# Shaping a nanobody against a RelE/ParE family toxin

The target is a type II toxin-antitoxin system RelE/ParE family toxin from Mucilaginibacter: MSFEFRTIPNFDRELKKLAKKYPSIKQDVSELAKSLIENPFQGESLSKNCFKVRMKITSKMAGKSGGSRVITCVKVLKERITLVSIYDKSDMENISDNFLDQVLADNGLIYTSL

The starting binder is a nanobody (VHH): QVQLQESGGGLVQAGGSLRLSCAASGTGGSIDEVGWYRQAPGKQREWVAGILPGDIPIYADFVKGRFTISRDNAKNTVFLQMNSLKPEDTAVYYCNRGISLNGSGSGPWGKGTQVTVSS

The site combines a target strand, E4 to T7, with a helical face that carries K26, V29, S30, A33, K34 and I37. Numbering runs sequentially along each chain and follows no antibody scheme.

At the start, the binder meets the strand with E33 from CDR1 and with L52 and P53 from CDR2. Its CDR2 residues 56 to 59 lie along the helical face, alongside I99 and L101 from CDR3, while framework D61 forms a salt bridge with target K34.

All structures and binding outcomes here are computed predictions, and none is measured. Each candidate makes one or more swaps in the working design, the best design so far, and is compared with it.

## The hydrophobic contacts of CDR2 and CDR3

The first candidate pairs I56->V with S100->D, and the modelled interaction gets much weaker. Binder I56 rests against target V29 and S30, whereas S100 has no stable partner. The candidate cannot be placed reliably, so its contacts are unknown. Valine may be too short, or aspartate unwelcome near the target's acidic residues.

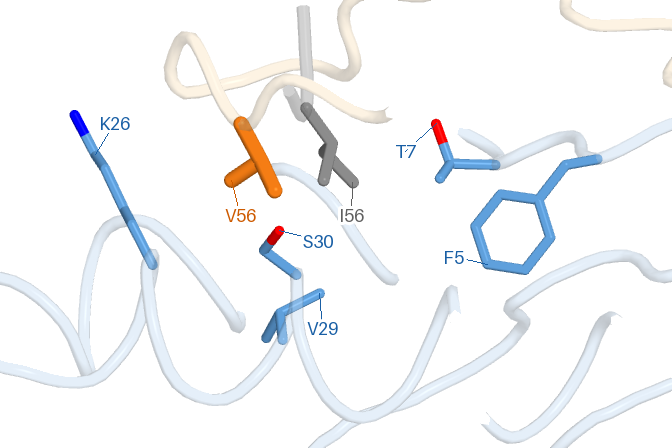
I56->V near target K26, V29 and S30, with the old side chain in gray, the new one in orange and target residues in blue. In every panel, a dashed line is a polar contact in that particular model; the text goes by what most predictions agree on, which may be fewer bonds.

L52->I alone is predicted to be tolerated, with no gain, and the working design stays. Isoleucine keeps the contact with target F5 and adds T7, and the binder's G54 backbone gains a hydrogen bond to target K26. However, binder I99 loses target I37, so gains and losses may cancel.

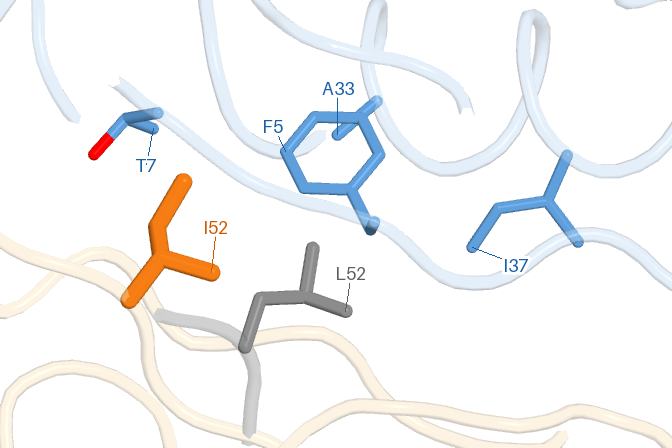
L52->I with target F5, T7, A33 and I37.

Combining E33->D, L52->I and L101->I leaves the modelled interaction about level, and none is kept. Aspartate preserves the hydrogen bond to the target's F5 backbone and trades contact with E4 for a salt bridge to R6. Binder I52 still meets F5, while position 101 moves from target K34 and E38 to I37 and E38. Close chemical relatives seem to fit here.

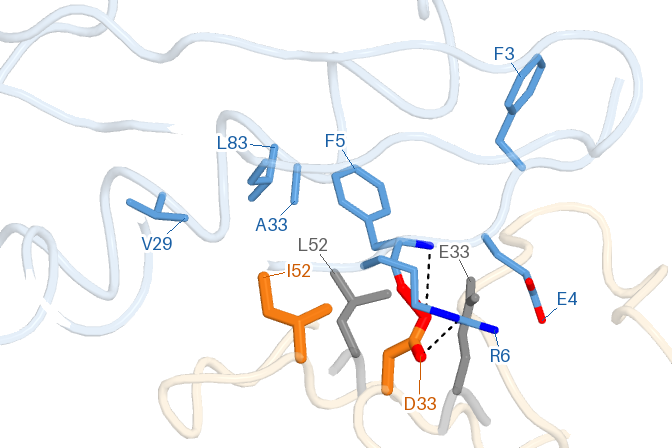
E33->D and L52->I beside target E4, F5 and R6.

A candidate with L52->A, I99->L and S106->R underperforms badly in silico. In the working design, L52 covers target F5, I99 meets I37, and S106 only grazes S2. No dependable pose emerges for comparison. Alanine would remove much of the hydrophobic surface facing F5, but the blame cannot be assigned to one swap.

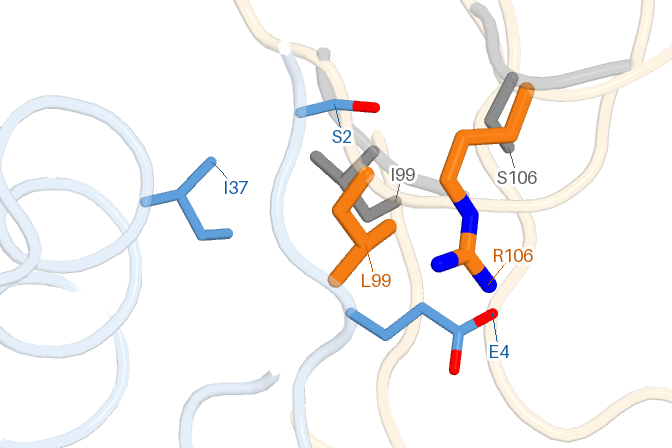
I99->L and S106->R overlaid on the earlier design's pose, near target S2, E4 and I37.

Together, I56->P, L101->F and S106->Q are predicted to be very damaging. Binder I56 and L101 both lean on the helical face, and the candidate's placement is uncertain. Proline restricts the backbone and phenylalanine needs more room than leucine, so either could disturb that fit.

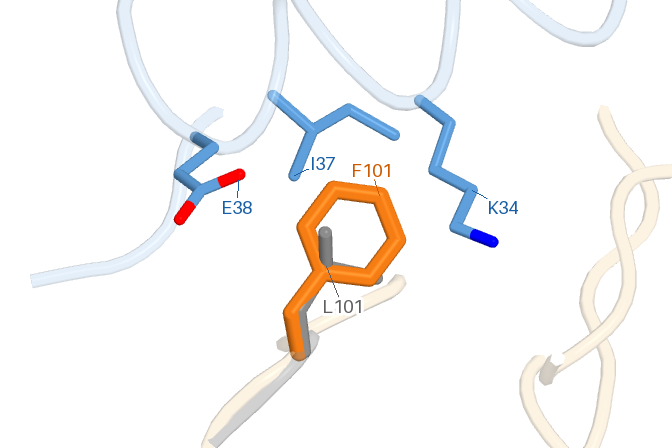
L101->F superimposed on the earlier design's pose, beside target K34, I37 and E38.

With L101->H and S106->Q, the modelled interaction gets weaker. Again there is no trustworthy pose. Binder L101 lies against target K34 and E38, and an aliphatic side chain may suit that surface better than a ring. Both ring substitutions come with S106->Q, however, so this remains an inference.

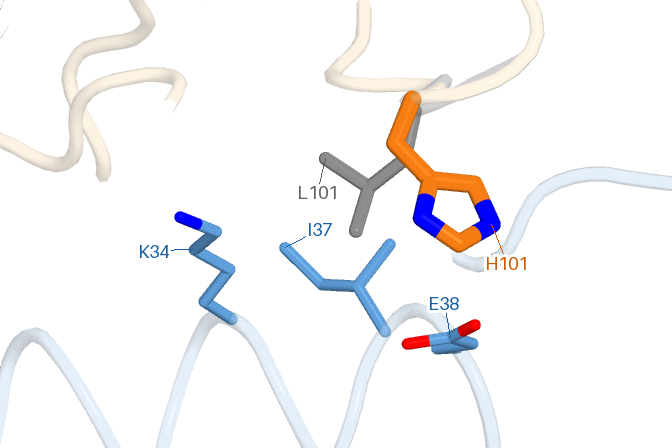
L101->H set on the earlier design's pose, with target K34, I37 and E38.

Next come L52->W, P53->L and I99->Y, which underperform by a wide margin in silico. The original residues contact target F5, R6 and I37, and every replacement is larger. Crowding is plausible, although no reliable structure is available to show it.

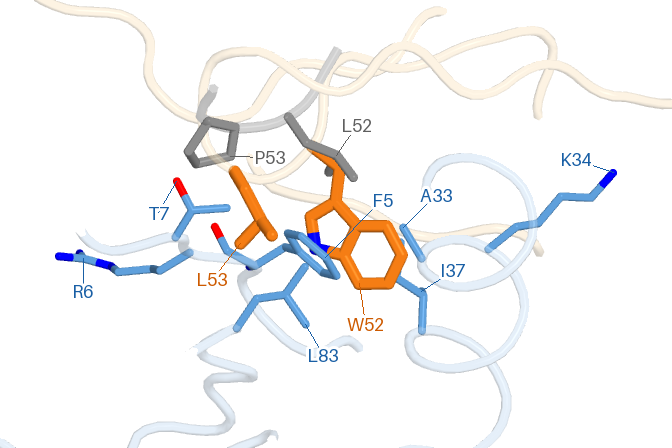
L52->W and P53->L overlaid on the earlier design's pose, around target F5, R6 and T7.

The set P57->I, Y59->N and S100->N is predicted to be neutral and is not adopted. Binder position 57 keeps its hydrogen bond to target S30, which makes sense for a bond formed by the backbone. Position 59 loses its backbone bond to target K34, perhaps offset by new packing of binder I58 against A33 and K34.

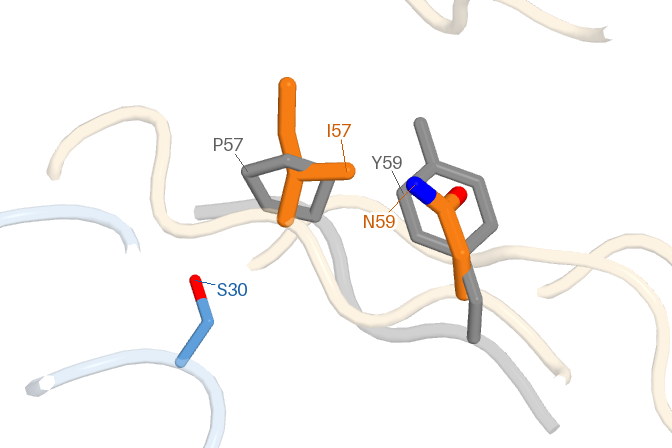
P57->I and Y59->N with target S30.

Pairing L52->F with S100->L weakens the modelled interaction. An aromatic ring might seem a natural partner for target F5, which L52 contacts, but the candidate finds no convincing placement. Of the replacements at 52, only isoleucine has been tolerated, though the others all come with additional swaps. The starting sequence remains the working design.

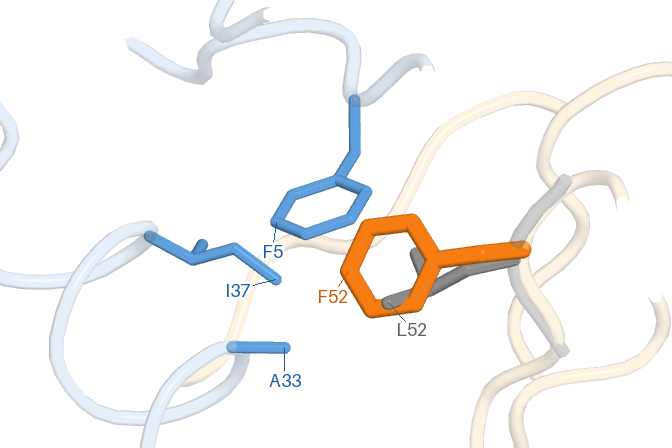
L52->F placed on the earlier design's pose, near target F5, A33 and I37.

## CDR1 and CDR2 across the strand and helices

With E33->R and P53->G, the modelled interaction gets much stronger, and both swaps enter the working design. Binder E33 sat against target E4, acid beside acid. Arginine forms a salt bridge with E4 instead, although it also lies against the like-charged R6.

Glycine gives up proline's packing on target F5 and R6, and the pose shifts. The neighbouring binder G54 now hydrogen bonds through its backbone to target D12 and K26, while I99 leaves target I37. Better charge matching and a more flexible loop may both contribute, but their effects are not separated.

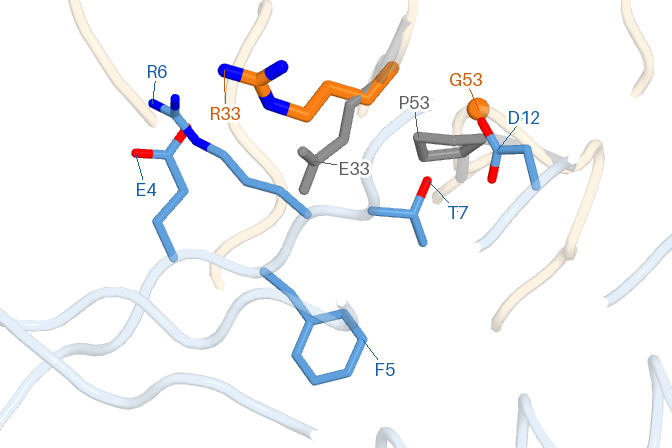
E33->R and P53->G, with the old binder laid onto the new pose, near target E4, F5, R6, T7 and D12.

On its own, R33->Y is predicted to be highly damaging. Tyrosine still rests on target R6, but the salt bridge to E4 disappears, as does a backbone-to-backbone hydrogen bond between binder I99 and target F5. Bulk against R6 is apparently not enough, and arginine may also help hold CDR3 in place along the strand.

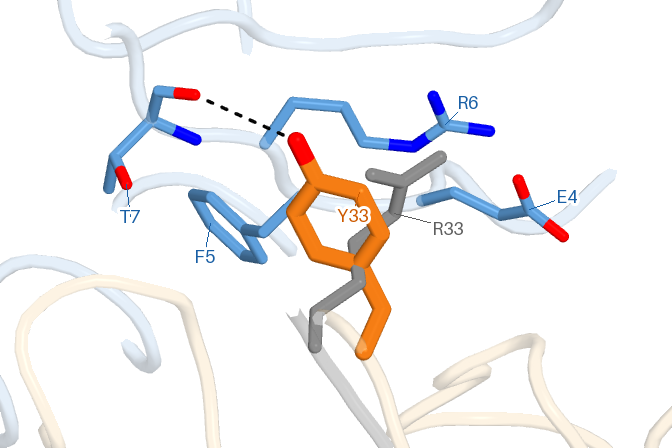
R33->Y facing target E4, F5, R6 and T7.

I58->V makes little difference in silico, so isoleucine stays. The side chain's contact moves from target K34 to S30, and binder L52 loses target T7. This position seems able to accept a slightly smaller hydrophobic group.

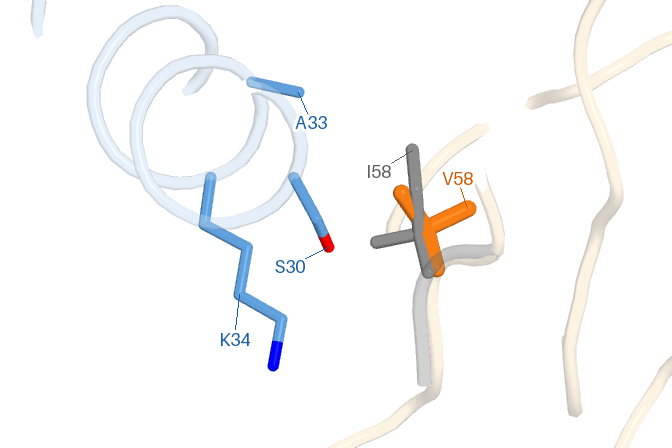
I58->V beside target S30, A33 and K34.

After G53->F, I58->D and I99->M, the modelled interaction is far weaker. With no credible pose, only the old contacts guide the reading. Phenylalanine adds a ring where glycine skims target T7 and D12, aspartate replaces a hydrophobic contact with K34, and methionine alters the residue bonded to the F5 backbone. Any of these could be responsible.

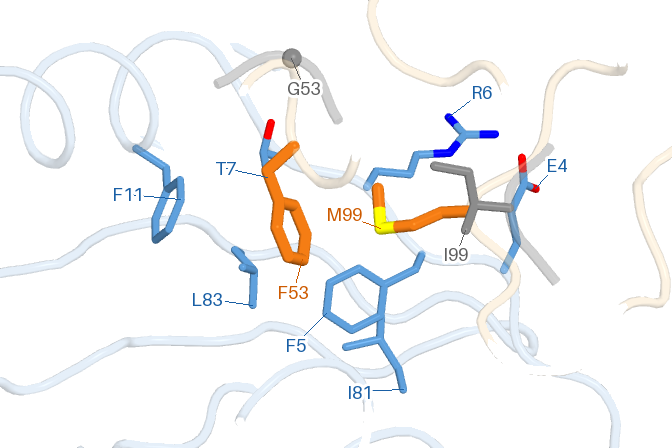
G53->F and I99->M overlaid on the earlier design's pose, near target F5, T7, F11 and L83.

## The flanks of the site

S106->R alone outperforms the working design in silico and is carried forward. Serine only brushes target E4. Arginine reaches far enough to form salt bridges with E4 and E79 and hydrogen bonds to the backbone of S2, K78 and E79, suggesting that a long cation suits this acidic patch. The same swap appeared earlier with L52->A and I99->L, in a different background, so a poor combination need not condemn each of its members.

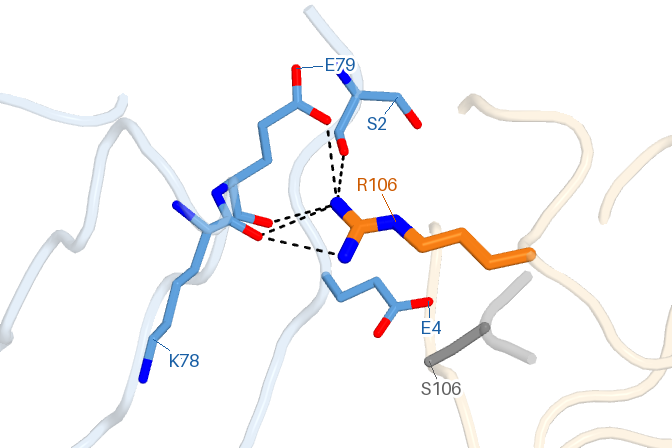
S106->R among target S2, E4, K78 and E79.

The combination D55->G, P57->E and S100->N is predicted to be advantageous, and all three join the working design. Binder N100 settles against target E4, where serine made only glancing contact, while R106 stops packing on E4 but keeps its salt bridges. Position 55 still hardly meets target K26, and 57 retains its backbone bond to S30. Asparagine makes the most visible change, but it is never tested alone, and altered CDR2 flexibility could matter too.

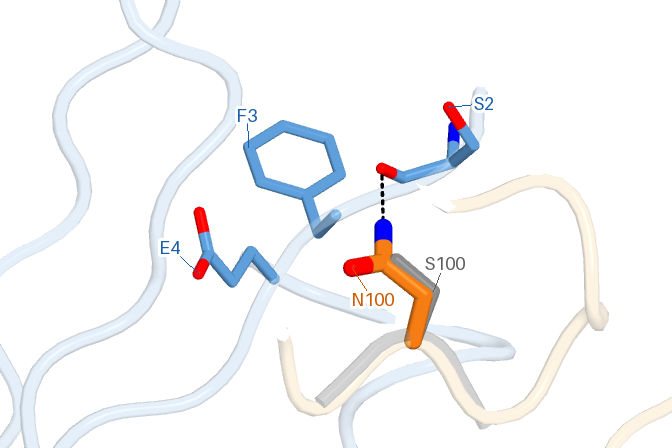
S100->N next to target S2, F3 and E4.

A candidate carrying G53->K, N102->E and R106->Y underperforms heavily in silico. Tyrosine contacts target E4 and bonds to its backbone, but cannot replace the salt bridges to E4 and E79. Position 102 loses its hydrogen bond to the target's M1 backbone, and K53 scarcely reaches D12. Binder R33 regains a salt bridge to E4 that the working design no longer has, yet I99 loses its packing on target F5. Removing a cation and adding an acid near the acidic patch is a likely part of the cost.

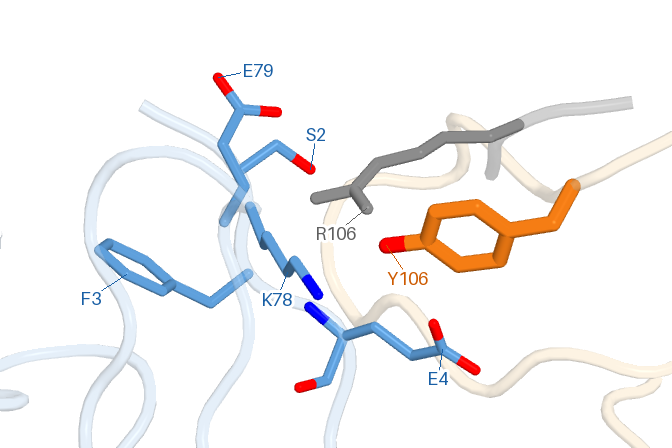
R106->Y with target S2, F3, E4, K78 and E79.

The single swap G55->W makes the modelled interaction much weaker. Where glycine contributes little contact, tryptophan spreads over target L15, K16, A19 and K26. Meanwhile, the backbone bonds from binder G54 to K26 and from binder E57 to S30 are lost, along with the packing of I56 on S30. The large ring probably pulls CDR2 out of its seat, and the added surface does not compensate.

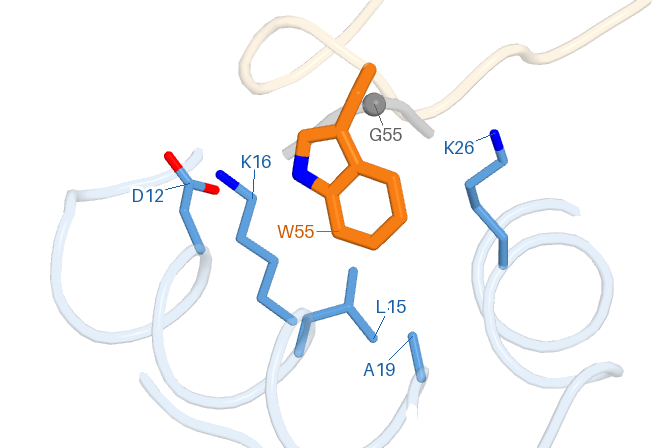
G55->W among target D12, L15, K16, A19 and K26.

## CDR1 and the base of CDR3

R33->K together with G98->P is predicted to be severely damaging. Lysine keeps the charge but loses arginine's contact with target R6, and neither new residue has a lasting partner. Binder I99, N100 and L101 also lose their packing on target F5, E4 and K34, respectively. Proline may distort CDR3, lysine may be a poor substitute for the flat guanidinium group, or both.

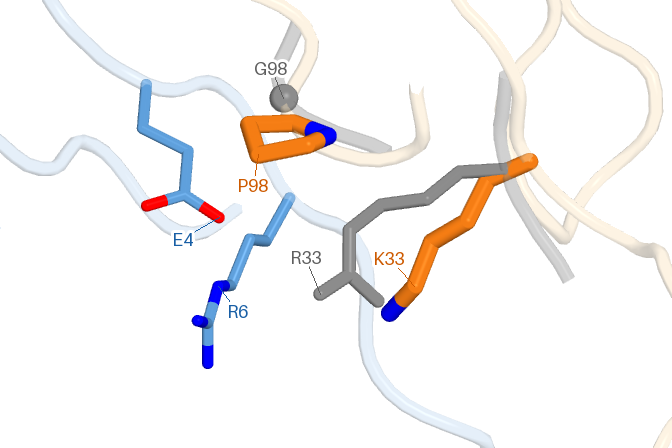
R33->K and G98->P near target E4 and R6.

## The resulting design

The best design overall carries E33->R, P53->G, D55->G, P57->E, S100->N and S106->R: QVQLQESGGGLVQAGGSLRLSCAASGTGGSIDRVGWYRQAPGKQREWVAGILGGGIEIYADFVKGRFTISRDNAKNTVFLQMNSLKPEDTAVYYCNRGINLNGSGRGPWGKGTQVTVSS

It far outperforms the starting nanobody in silico, and its interface is predicted with confidence.

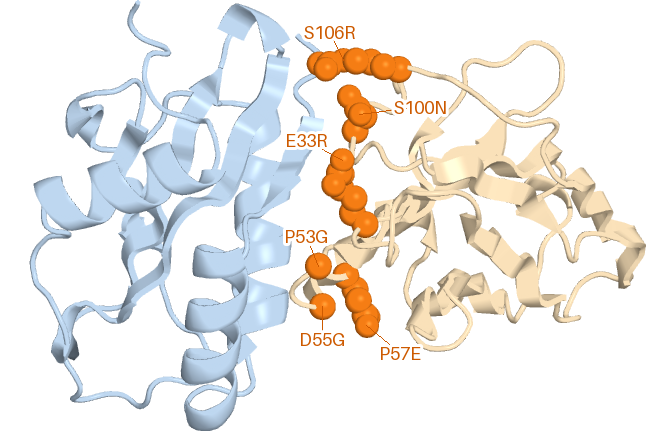
The whole final complex, with the target in pale blue, the binder in pale orange and side chains that differ from the start as orange spheres.

## What this target wants from a binder

Along the target strand, the predictions favor arginine at binder positions 33 and 106. In the final model, R106 pairs with target E4 and E79, while R33 lies against R6, so its value may involve shape as well as charge. Binder I99 holds target F5 through packing and a backbone bond. Small polar side chains complete this edge, with binder N100 on target E4, N102 at M1 and S104 at S2.

On the helical face, the favored CDR2 is compact, with glycines at 53 to 55. Its backbone does much of the work, bonding from G54 to target D12 and K26, from E57 to S30 and from Y59 to K34. Aliphatic side chains supply the packing: binder I56 on target L15, V29 and S30, I58 on S30 and K34, and L101 on A33, K34 and I37. Framework D61 keeps its salt bridge to K34, although it is never varied. Isoleucine at 52 and valine at 58 are tolerated where tested.

The predictions argue most directly against tyrosine at 33 and tryptophan at 55. More tentatively, since the evidence comes from combined swaps, they disfavor rings at 52 and 101, bulky residues at 53, proline at 56 or 98, and loss of the positive charge at 106. Overall, they favor matching the target's acidic patch while preserving the backbone hydrogen bonds that seat the loops.